Designing a minibinder for a DUF2190 domain-containing protein

The target is a DUF2190 domain-containing protein from Synergistota, possibly just one domain of it.

Target sequence: MSRQAMPVQAGRVINYLNPSDAAADIKVGDVVGLVSMCGISETNISKGATGAVVLEGVWEVKAVTNAAFAVGDVVYWNAENGYVTKTPTNNVFFGIVIEAKGTTAAKAKVMLGRVALITVNVTEAVDATQILEHTHDDTTGAVTLDVAATEWEVLPVPTAG

Starting minibinder sequence: SKVTYPVLVTSLNPDASIEEVRRAALRALQAEHPDSEILEIEKLGENSEGYPVYFVRVRREDN

The two are predicted to dock like this:
Amino acid sequence: MSRQAMPVQAGRVINYLNPSDAAADIKVGDVVGLVSMCGISETNISKGATGAVVLEGVWEVKAVTNAAFAVGDVVYWNAENGYVTKTPTNNVFFGIVIEAKGTTAAKAKVMLGRVALITVNVTEAVDATQILEHTHDDTTGAVTLDVAATEWEVLPVPTAG
Amino acid sequence: SKVTYPVLVTSLNPDASIEEVRRAALRALQAEHPDSEILEIEKLGENSEGYPVYFVRVRREDN
Repeated sequence: MSRQAMPVQAGRVINYLNPSDAAADIKVGDVVGLVSMCGISETNISKGATGAVVLEGVWEVKAVTNAAFAVGDVVYWNAENGYVTKTPTNNVFFGIVIEAKGTTAAKAKVMLGRVALITVNVTEAVDATQILEHTHDDTTGAVTLDVAATEWEVLPVPTAG
Repeated sequence: SKVTYPVLVTSLNPDASIEEVRRAALRALQAEHPDSEILEIEKLGENSEGYPVYFVRVRREDN
């Protein structure tokens, strides 16, 4: 019969305990600062109670109105002011911008959580041809190794299923 | 079993077609995990340096 697990939504969800000594109840849709990342609450979570917090997905959130964001920028949550910013100091890692935001726009679209980043350098047909020819031609053994001149600044980091 | 995850791919060649970017990205992914496959690819726009950035959904074996 059955799958052992059924898909529910596109995001990873945890049970989060709002401490009994927290400054406030958490409301649905609030950004929740975790130590090294943020989540989004799916429900109201009273002080001392536990509730669902989503750790992935694409979210529209308030953003600073004095700086533009480009696709790929890293943003951080400022809990005091309730927005994302590119400044890491005293803020909690939030995610990666997936749509450009003009300087004065008050919202940003951000992929929550850690996302693998890779860089490729494609010359028109050469990279694909060199890769295929190398795969089939063991006689030369020579390879130009900038496989599309990929820069390994950030390696893909798989999320365990 | 397989895992699926997003990757953001920046292309240093702004004239590369989406199919050329797909092949280069797949090659880079397969260098680390040979069973990697790309389920979808979409251009998101340009980064602050003007290079195009693509959203890529990848599937591979969970090892």

The structures and outcomes here all come from computational predictions; nothing has been measured.

Problem: The starting design is our first baseline. What happens when V7->W puts a large aromatic side chain on the binder's first strand?

Solution: Predicted binding is far weaker. The valine rests against the target's A116 and I118, whereas the tryptophan mutant cannot be placed on the target with confidence. A compact side chain that favors a strand probably suits this spot better than a bulky double ring. We keep V7.

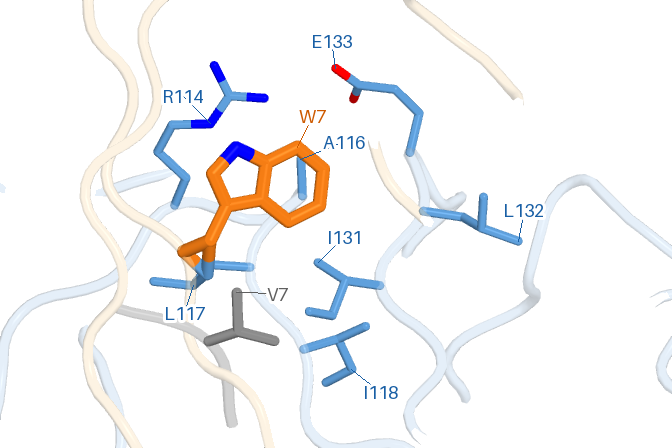
V7->W is shown near target A116, L117 and I118, with the old side chain gray, the new one orange and target residues blue. Throughout, dashed lines are the polar contacts of just the one model drawn; a bond that most other predictions lack is treated as absent in the text.

Problem: S48 sits in a binder loop. How does the design fare with S48->F, which trades a small polar group for a hydrophobic ring?

Solution: It ranks far worse, so S48 stays. Serine only grazes the target's A70, and with phenylalanine no reliable complex emerges. So faint an original contact does not explain so large a loss.

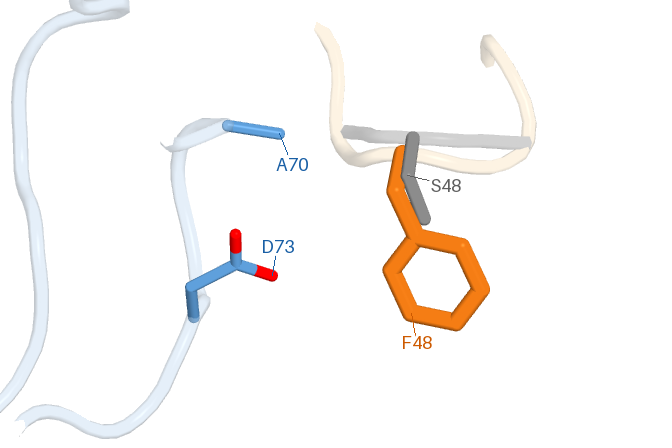
S48->F is shown with target A70 and D73.

Problem: The binder's L12 lies in the loop just after the first strand. Does L12->M make a difference?

Solution: Predicted affinity is essentially unchanged. Like leucine, methionine lies against the target's T119 and N121 and keeps a backbone hydrogen bond with target V120. The two similarly sized hydrophobic side chains appear to do the same job, and the baseline retains leucine.

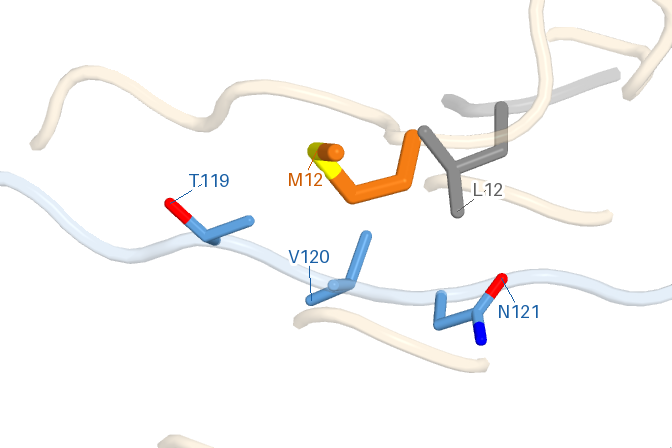
L12->M appears beside target T119, V120 and N121.

Problem: One residue earlier, at the end of the binder's first strand, what does S11->R do?

Solution: It is predicted to impair binding severely. Serine makes only glancing contact with the target's V120, and the arginine mutant has no dependable bound position. A long, charged side chain may be hard to accommodate beside the paired backbones of binder and target. The baseline stands.

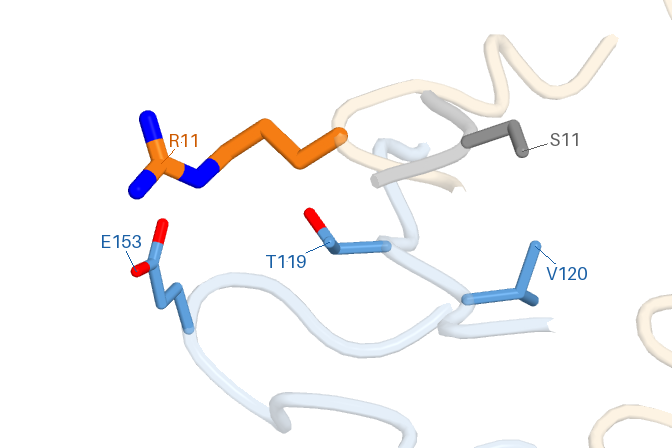
S11->R is shown with target T119, V120 and E153.

Problem: In the binder's first helix, E20->N shortens a side chain and removes its negative charge. Which way does the prediction move?

Solution: Predicted binding is stronger. Both glutamate and asparagine sit against the target's V122, although the binder shifts its position. A neutral amide may be easier to hold next to a hydrophobic valine than a carboxylate, but the unchanged contact does not settle the cause. This mutant becomes the baseline, and N20 is carried forward.

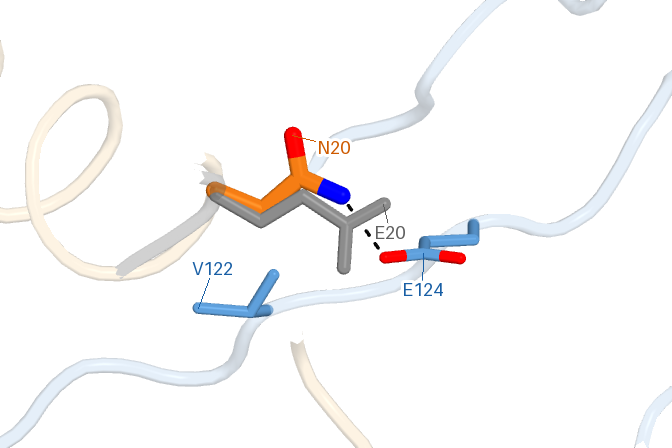
E20->N appears near target V122 and E124.

Problem: On the first strand of this new baseline, what follows from V7->P?

Solution: Predicted affinity decreases sharply. Valine's contacts with target A116 and I118 give way to an uncertain placement of the whole binder. Proline lacks a backbone NH and tends to distort strands, which could disturb the hydrogen bonds that neighboring binder L8 makes to the target. Together with the tryptophan result, this suggests that both size and strand geometry matter. V7 remains.

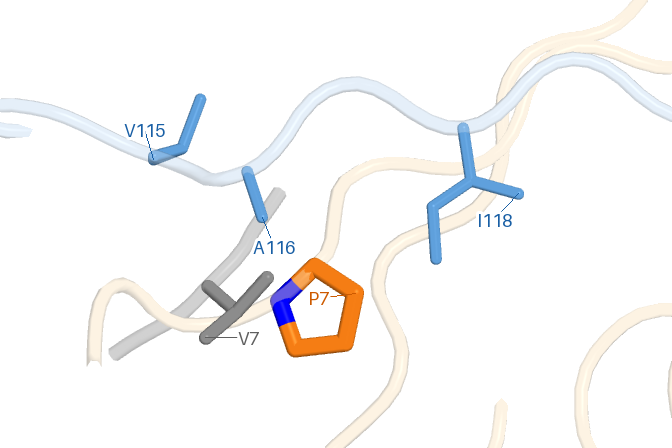
V7->P is shown beside target V115, A116 and I118.

Problem: Suppose proline goes into the binder's second strand instead. How does E46->P rank?

Solution: It ranks about level with the baseline and is not adopted. Glutamate and proline each just brush the target's A70 and V71. This position seems to contribute little to the interface, so the cost of a proline evidently depends on where it goes.

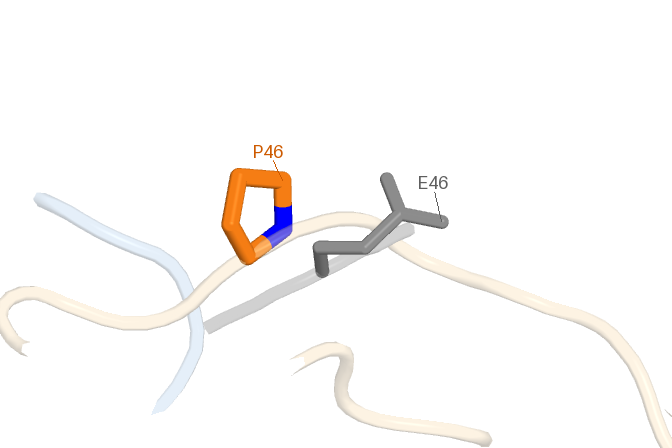
E46->P is shown with no target residue near enough to draw.

Problem: Lysine has a flexible carbon chain ending in a positive charge. What is the effect of L12->K in the binder's loop?

Solution: Predicted binding is much weaker. Lysine preserves the backbone hydrogen bond to target V120 and the contact with T119, but loses leucine's contact with N121, and the binder moves. Since flexible methionine is tolerated, the likelier difficulty is the charged tip, which prefers water to close packing. We keep L12.

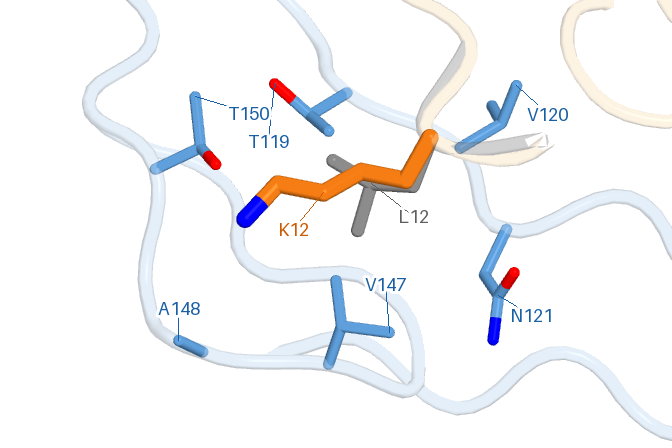
L12->K appears with target T119, V120, N121 and V147.

Problem: F55 belongs to the binder's third strand. What should we expect from F55->R?

Solution: The mutant ranks far worse. Phenylalanine lies against the target's M111, while arginine leaves the complex without a trustworthy arrangement. Aromatic rings pair well with methionine's sulfur-containing side chain, and a charged group probably cannot replace that nonpolar contact. F55 is retained.

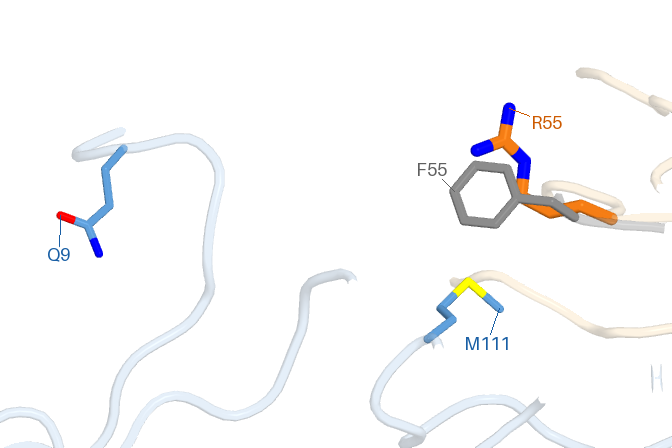
F55->R is shown with target Q9 and M111.

Problem: In the middle of the binder's first strand, L8->Y introduces a ring bearing a hydroxyl. How does predicted affinity respond?

Solution: It decreases greatly. Leucine nestles against the target's I96, V115 and L117 while its backbone hydrogen-bonds to A116 and I118. With tyrosine, no convincing binding mode is found. This hydrophobic patch may object to the added bulk, the polar hydroxyl or both, and the baseline keeps L8.

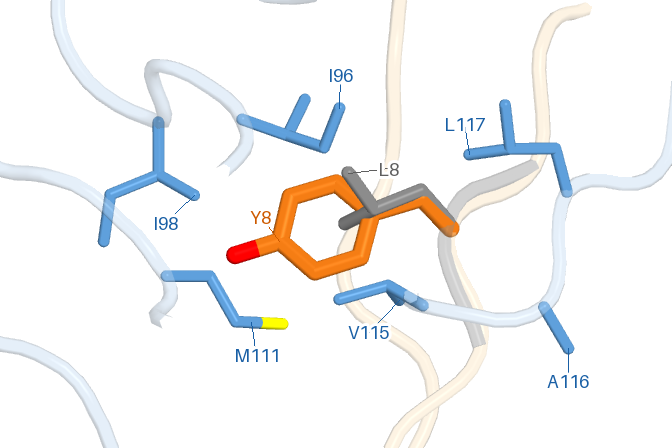
L8->Y appears among target I96, I98, M111, V115 and L117.

Problem: E46->D keeps the negative charge on the binder's second strand but shortens its reach. Does that matter?

Solution: Predicted binding is about the same. Aspartate still skims the target's V71 but no longer reaches A70. As with proline here, the result suggests that these marginal contacts count for little. E46 stays in the baseline.

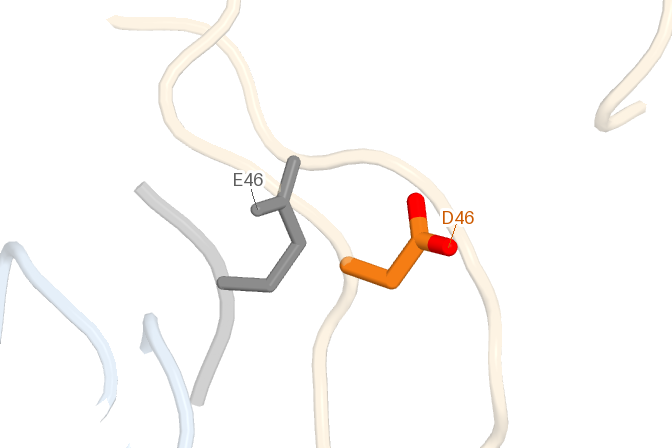
E46->D is shown without target residues, since none lies close enough.

Problem: In the loop leading into the binder's first helix, A16->V adds a little hydrophobic bulk. What is the result?

Solution: The substitution is predicted to impair binding greatly. Alanine contacts the target's V122; valine also reaches T123 and E124, and the binder settles differently. The branched side chain may push it away from a better fit. Touching more of the target need not improve a design, and we keep A16.

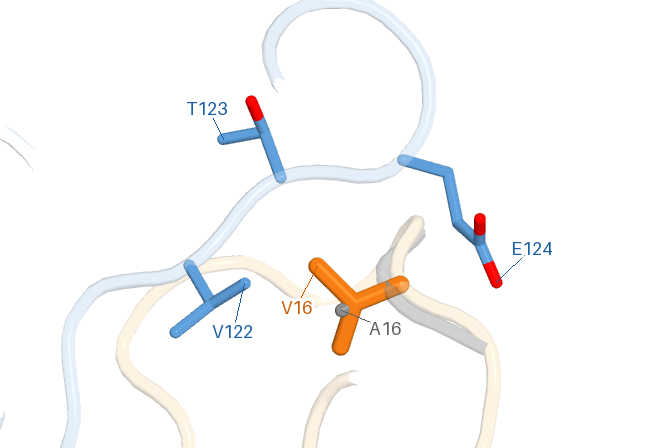
A16->V appears alongside target V122, T123 and E124.

Problem: Back on the binder's first strand, how does L8->F, a ring without a hydroxyl, compare with the baseline?

Solution: It ranks worse, though the loss is smaller than with tyrosine. Phenylalanine keeps leucine's backbone hydrogen bonds and its contacts with target I96, V115 and L117, and adds I98 and M111. Binder P6 also gains contact with target V115. These additions do not explain the decline; perhaps a flat ring fits less comfortably than leucine, with tyrosine's hydroxyl imposing a further cost. L8 stays.

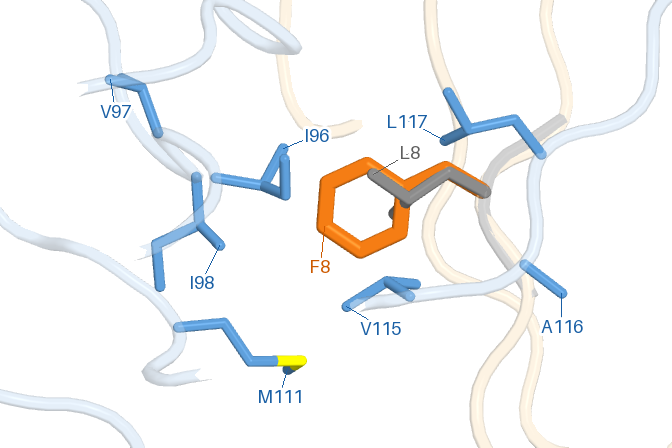
L8->F is shown among target I96, I98, M111, V115 and L117.

Problem: What happens when V53->A trims a side chain on the binder's third strand?

Solution: Predicted affinity decreases. Valine sits against the target's V71, which alanine scarcely reaches. The binder also shifts, and its L8 loses contact with target I96 and V115. Valine may therefore act as a prop that positions other parts of the interface, and it is retained.

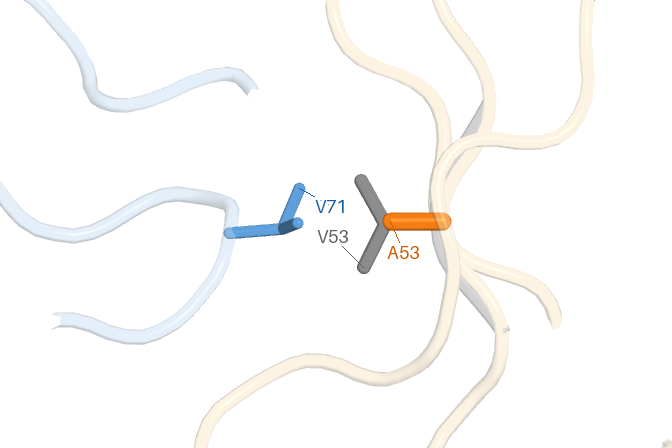
V53->A appears next to target V71.

Problem: L12->F keeps this binder loop position hydrophobic but makes it aromatic. How does the mutant fare?

Solution: Predicted binding is far weaker. Leucine lies along target T119 and N121 and hydrogen-bonds to V120 through its backbone, but the phenylalanine mutant finds no well-defined placement. Taken with methionine and lysine, this points to a need for an uncharged, nonaromatic side chain of about leucine's size. The baseline is unchanged.

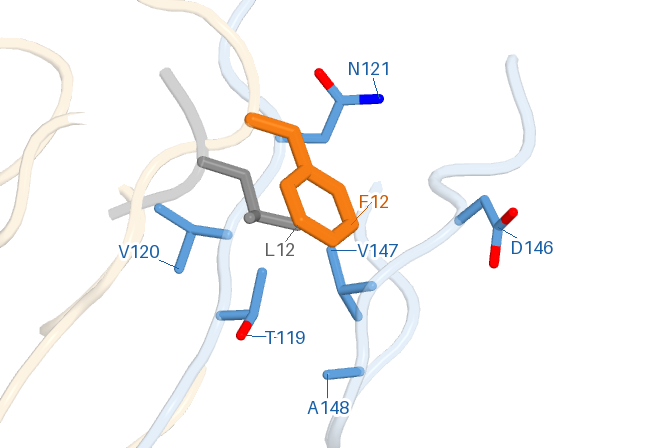
L12->F is shown with target T119, V120, N121 and V147.

Problem: On the binder's second strand, L44->M exchanges two hydrophobic residues of similar size. Where does it rank?

Solution: It ranks far worse. Leucine contacts the target's V71 and I98, and with methionine the bound arrangement becomes unreliable. Leucine's branched shape may matter here, though the contacts cannot establish that. The same exchange is neutral at binder position 12, so whether a substitution is conservative depends on its surroundings. We keep L44.

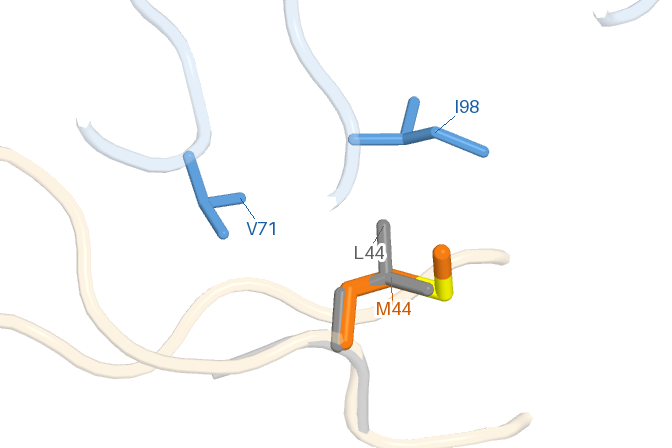
L44->M appears near target V71 and I98.

Problem: Asparagine is branched much like leucine, but is smaller and polar. What does L8->N do on the binder's first strand?

Solution: Predicted affinity falls steeply. Leucine covers target I96, V115 and L117, whereas the mutant yields no credible complex. Those target side chains offer an amide no hydrogen bonds to replace the ones it makes with water. Alongside the aromatic mutants, this suggests that the position needs both hydrophobicity and the appropriate shape. L8 remains.

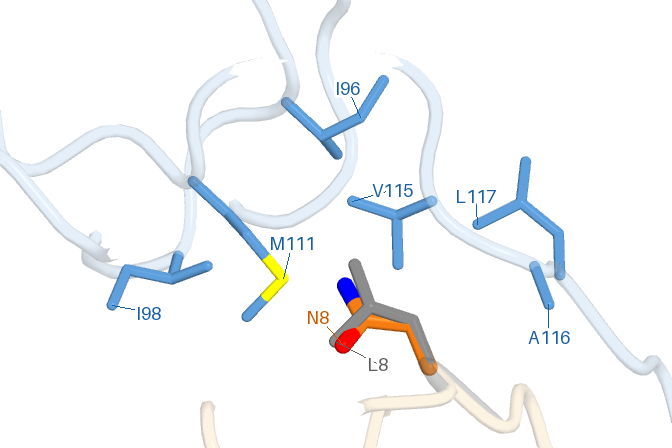
L8->N is shown with target I96, M111, V115 and L117.

Problem: Histidine is shorter than arginine and usually neutral. How does S11->H affect the end of the binder's first strand?

Solution: It is predicted to weaken binding severely. In this baseline, serine lightly touches target V120 and V122; with histidine, the binder's location is uncertain. Since arginine also does badly, size or the loss of serine's hydroxyl is a likelier shared cause than charge. S11 is kept.

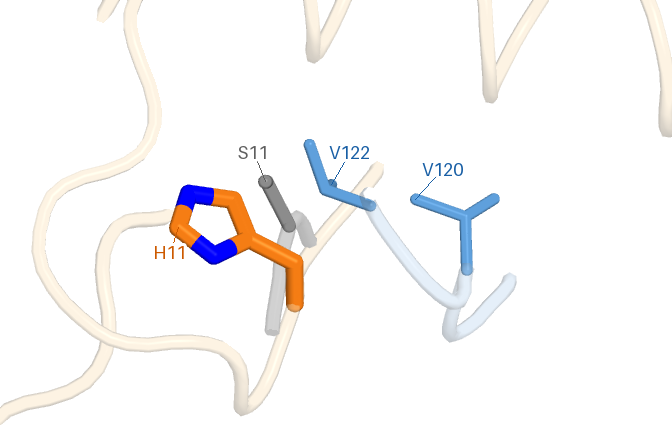
S11->H appears beside target V120 and V122.

Problem: Next door on the same binder strand, T10->K replaces a short, branched side chain with a long, charged one. What changes?

Solution: Predicted affinity increases greatly, and this mutant becomes the baseline. Lysine preserves threonine's backbone hydrogen bonds to target I118 and V120 and adds packing against T119, plausibly through its carbon chain; no salt bridge is seen for it. The binder also repositions. Its A24 and R27 gain contact with target V147, while its L8 gains target M111 and loses I96 and L117. The benefit may come from lysine's own contact, the wider adjustment or both.

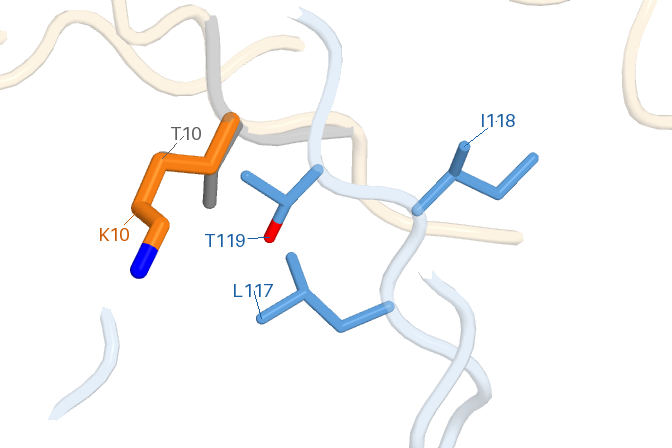
T10->K is shown with target L117, I118 and T119.

The best design overall carries E20->N and T10->K. It ranks far better than the start, and its interface is predicted with confidence.

Final sequence: SKVTYPVLVKSLNPDASIENVRRAALRALQAEHPDSEILEIEKLGENSEGYPVYFVRVRREDN

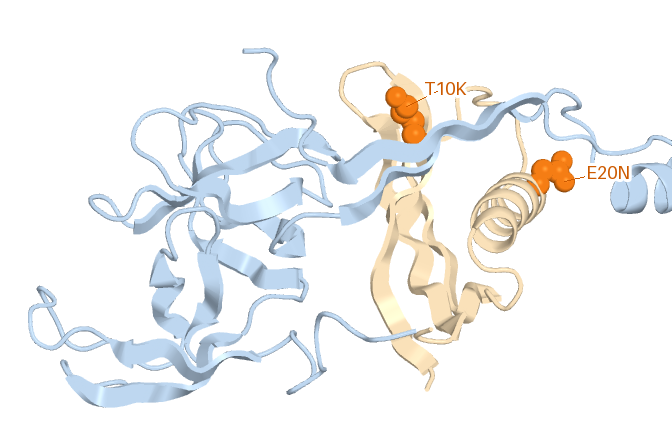
The whole final complex is shown with the target pale blue, the binder pale orange and the side chains changed by T10->K and E20->N as orange spheres.

What, then, does this target want from a binder? The predictions favor a strand that pairs with the target's own, with backbone hydrogen bonds from binder L8, K10 and L12 to target A116, I118 and V120. Binder N13 adds a hydrogen bond to the backbone of target V122. Along this stretch of the binder, they favor compact valine at 7, leucine at 8, lysine over threonine at 10, small serine at 11, and leucine or methionine at 12.

Beside the strand, the predictions favor closely fitted hydrophobic side chains: binder L44 against target V71 and I98, binder V53 against target V71, and binder F55 against target M111. Near target V122, they prefer small alanine at binder position 16 and neutral asparagine at 20. In the final model, binder N20 also meets target L145, binder R23 forms a salt bridge with target D127, and binder A28 and L29 lie against target I118 and W152, although no mutant isolates the worth of these contacts.

The predictions argue against proline at binder position 7, aromatic rings at 7, 8, 12 or 48, larger residues at 11 or 16, a polar amide at 8, positive charge at 12 or 55, methionine at 44 and a shortened side chain at 53. Position 46 tolerates both substitutions tried. Above all, they favor preserving the paired strand and matching each side chain's shape to its site over simply adding bulk.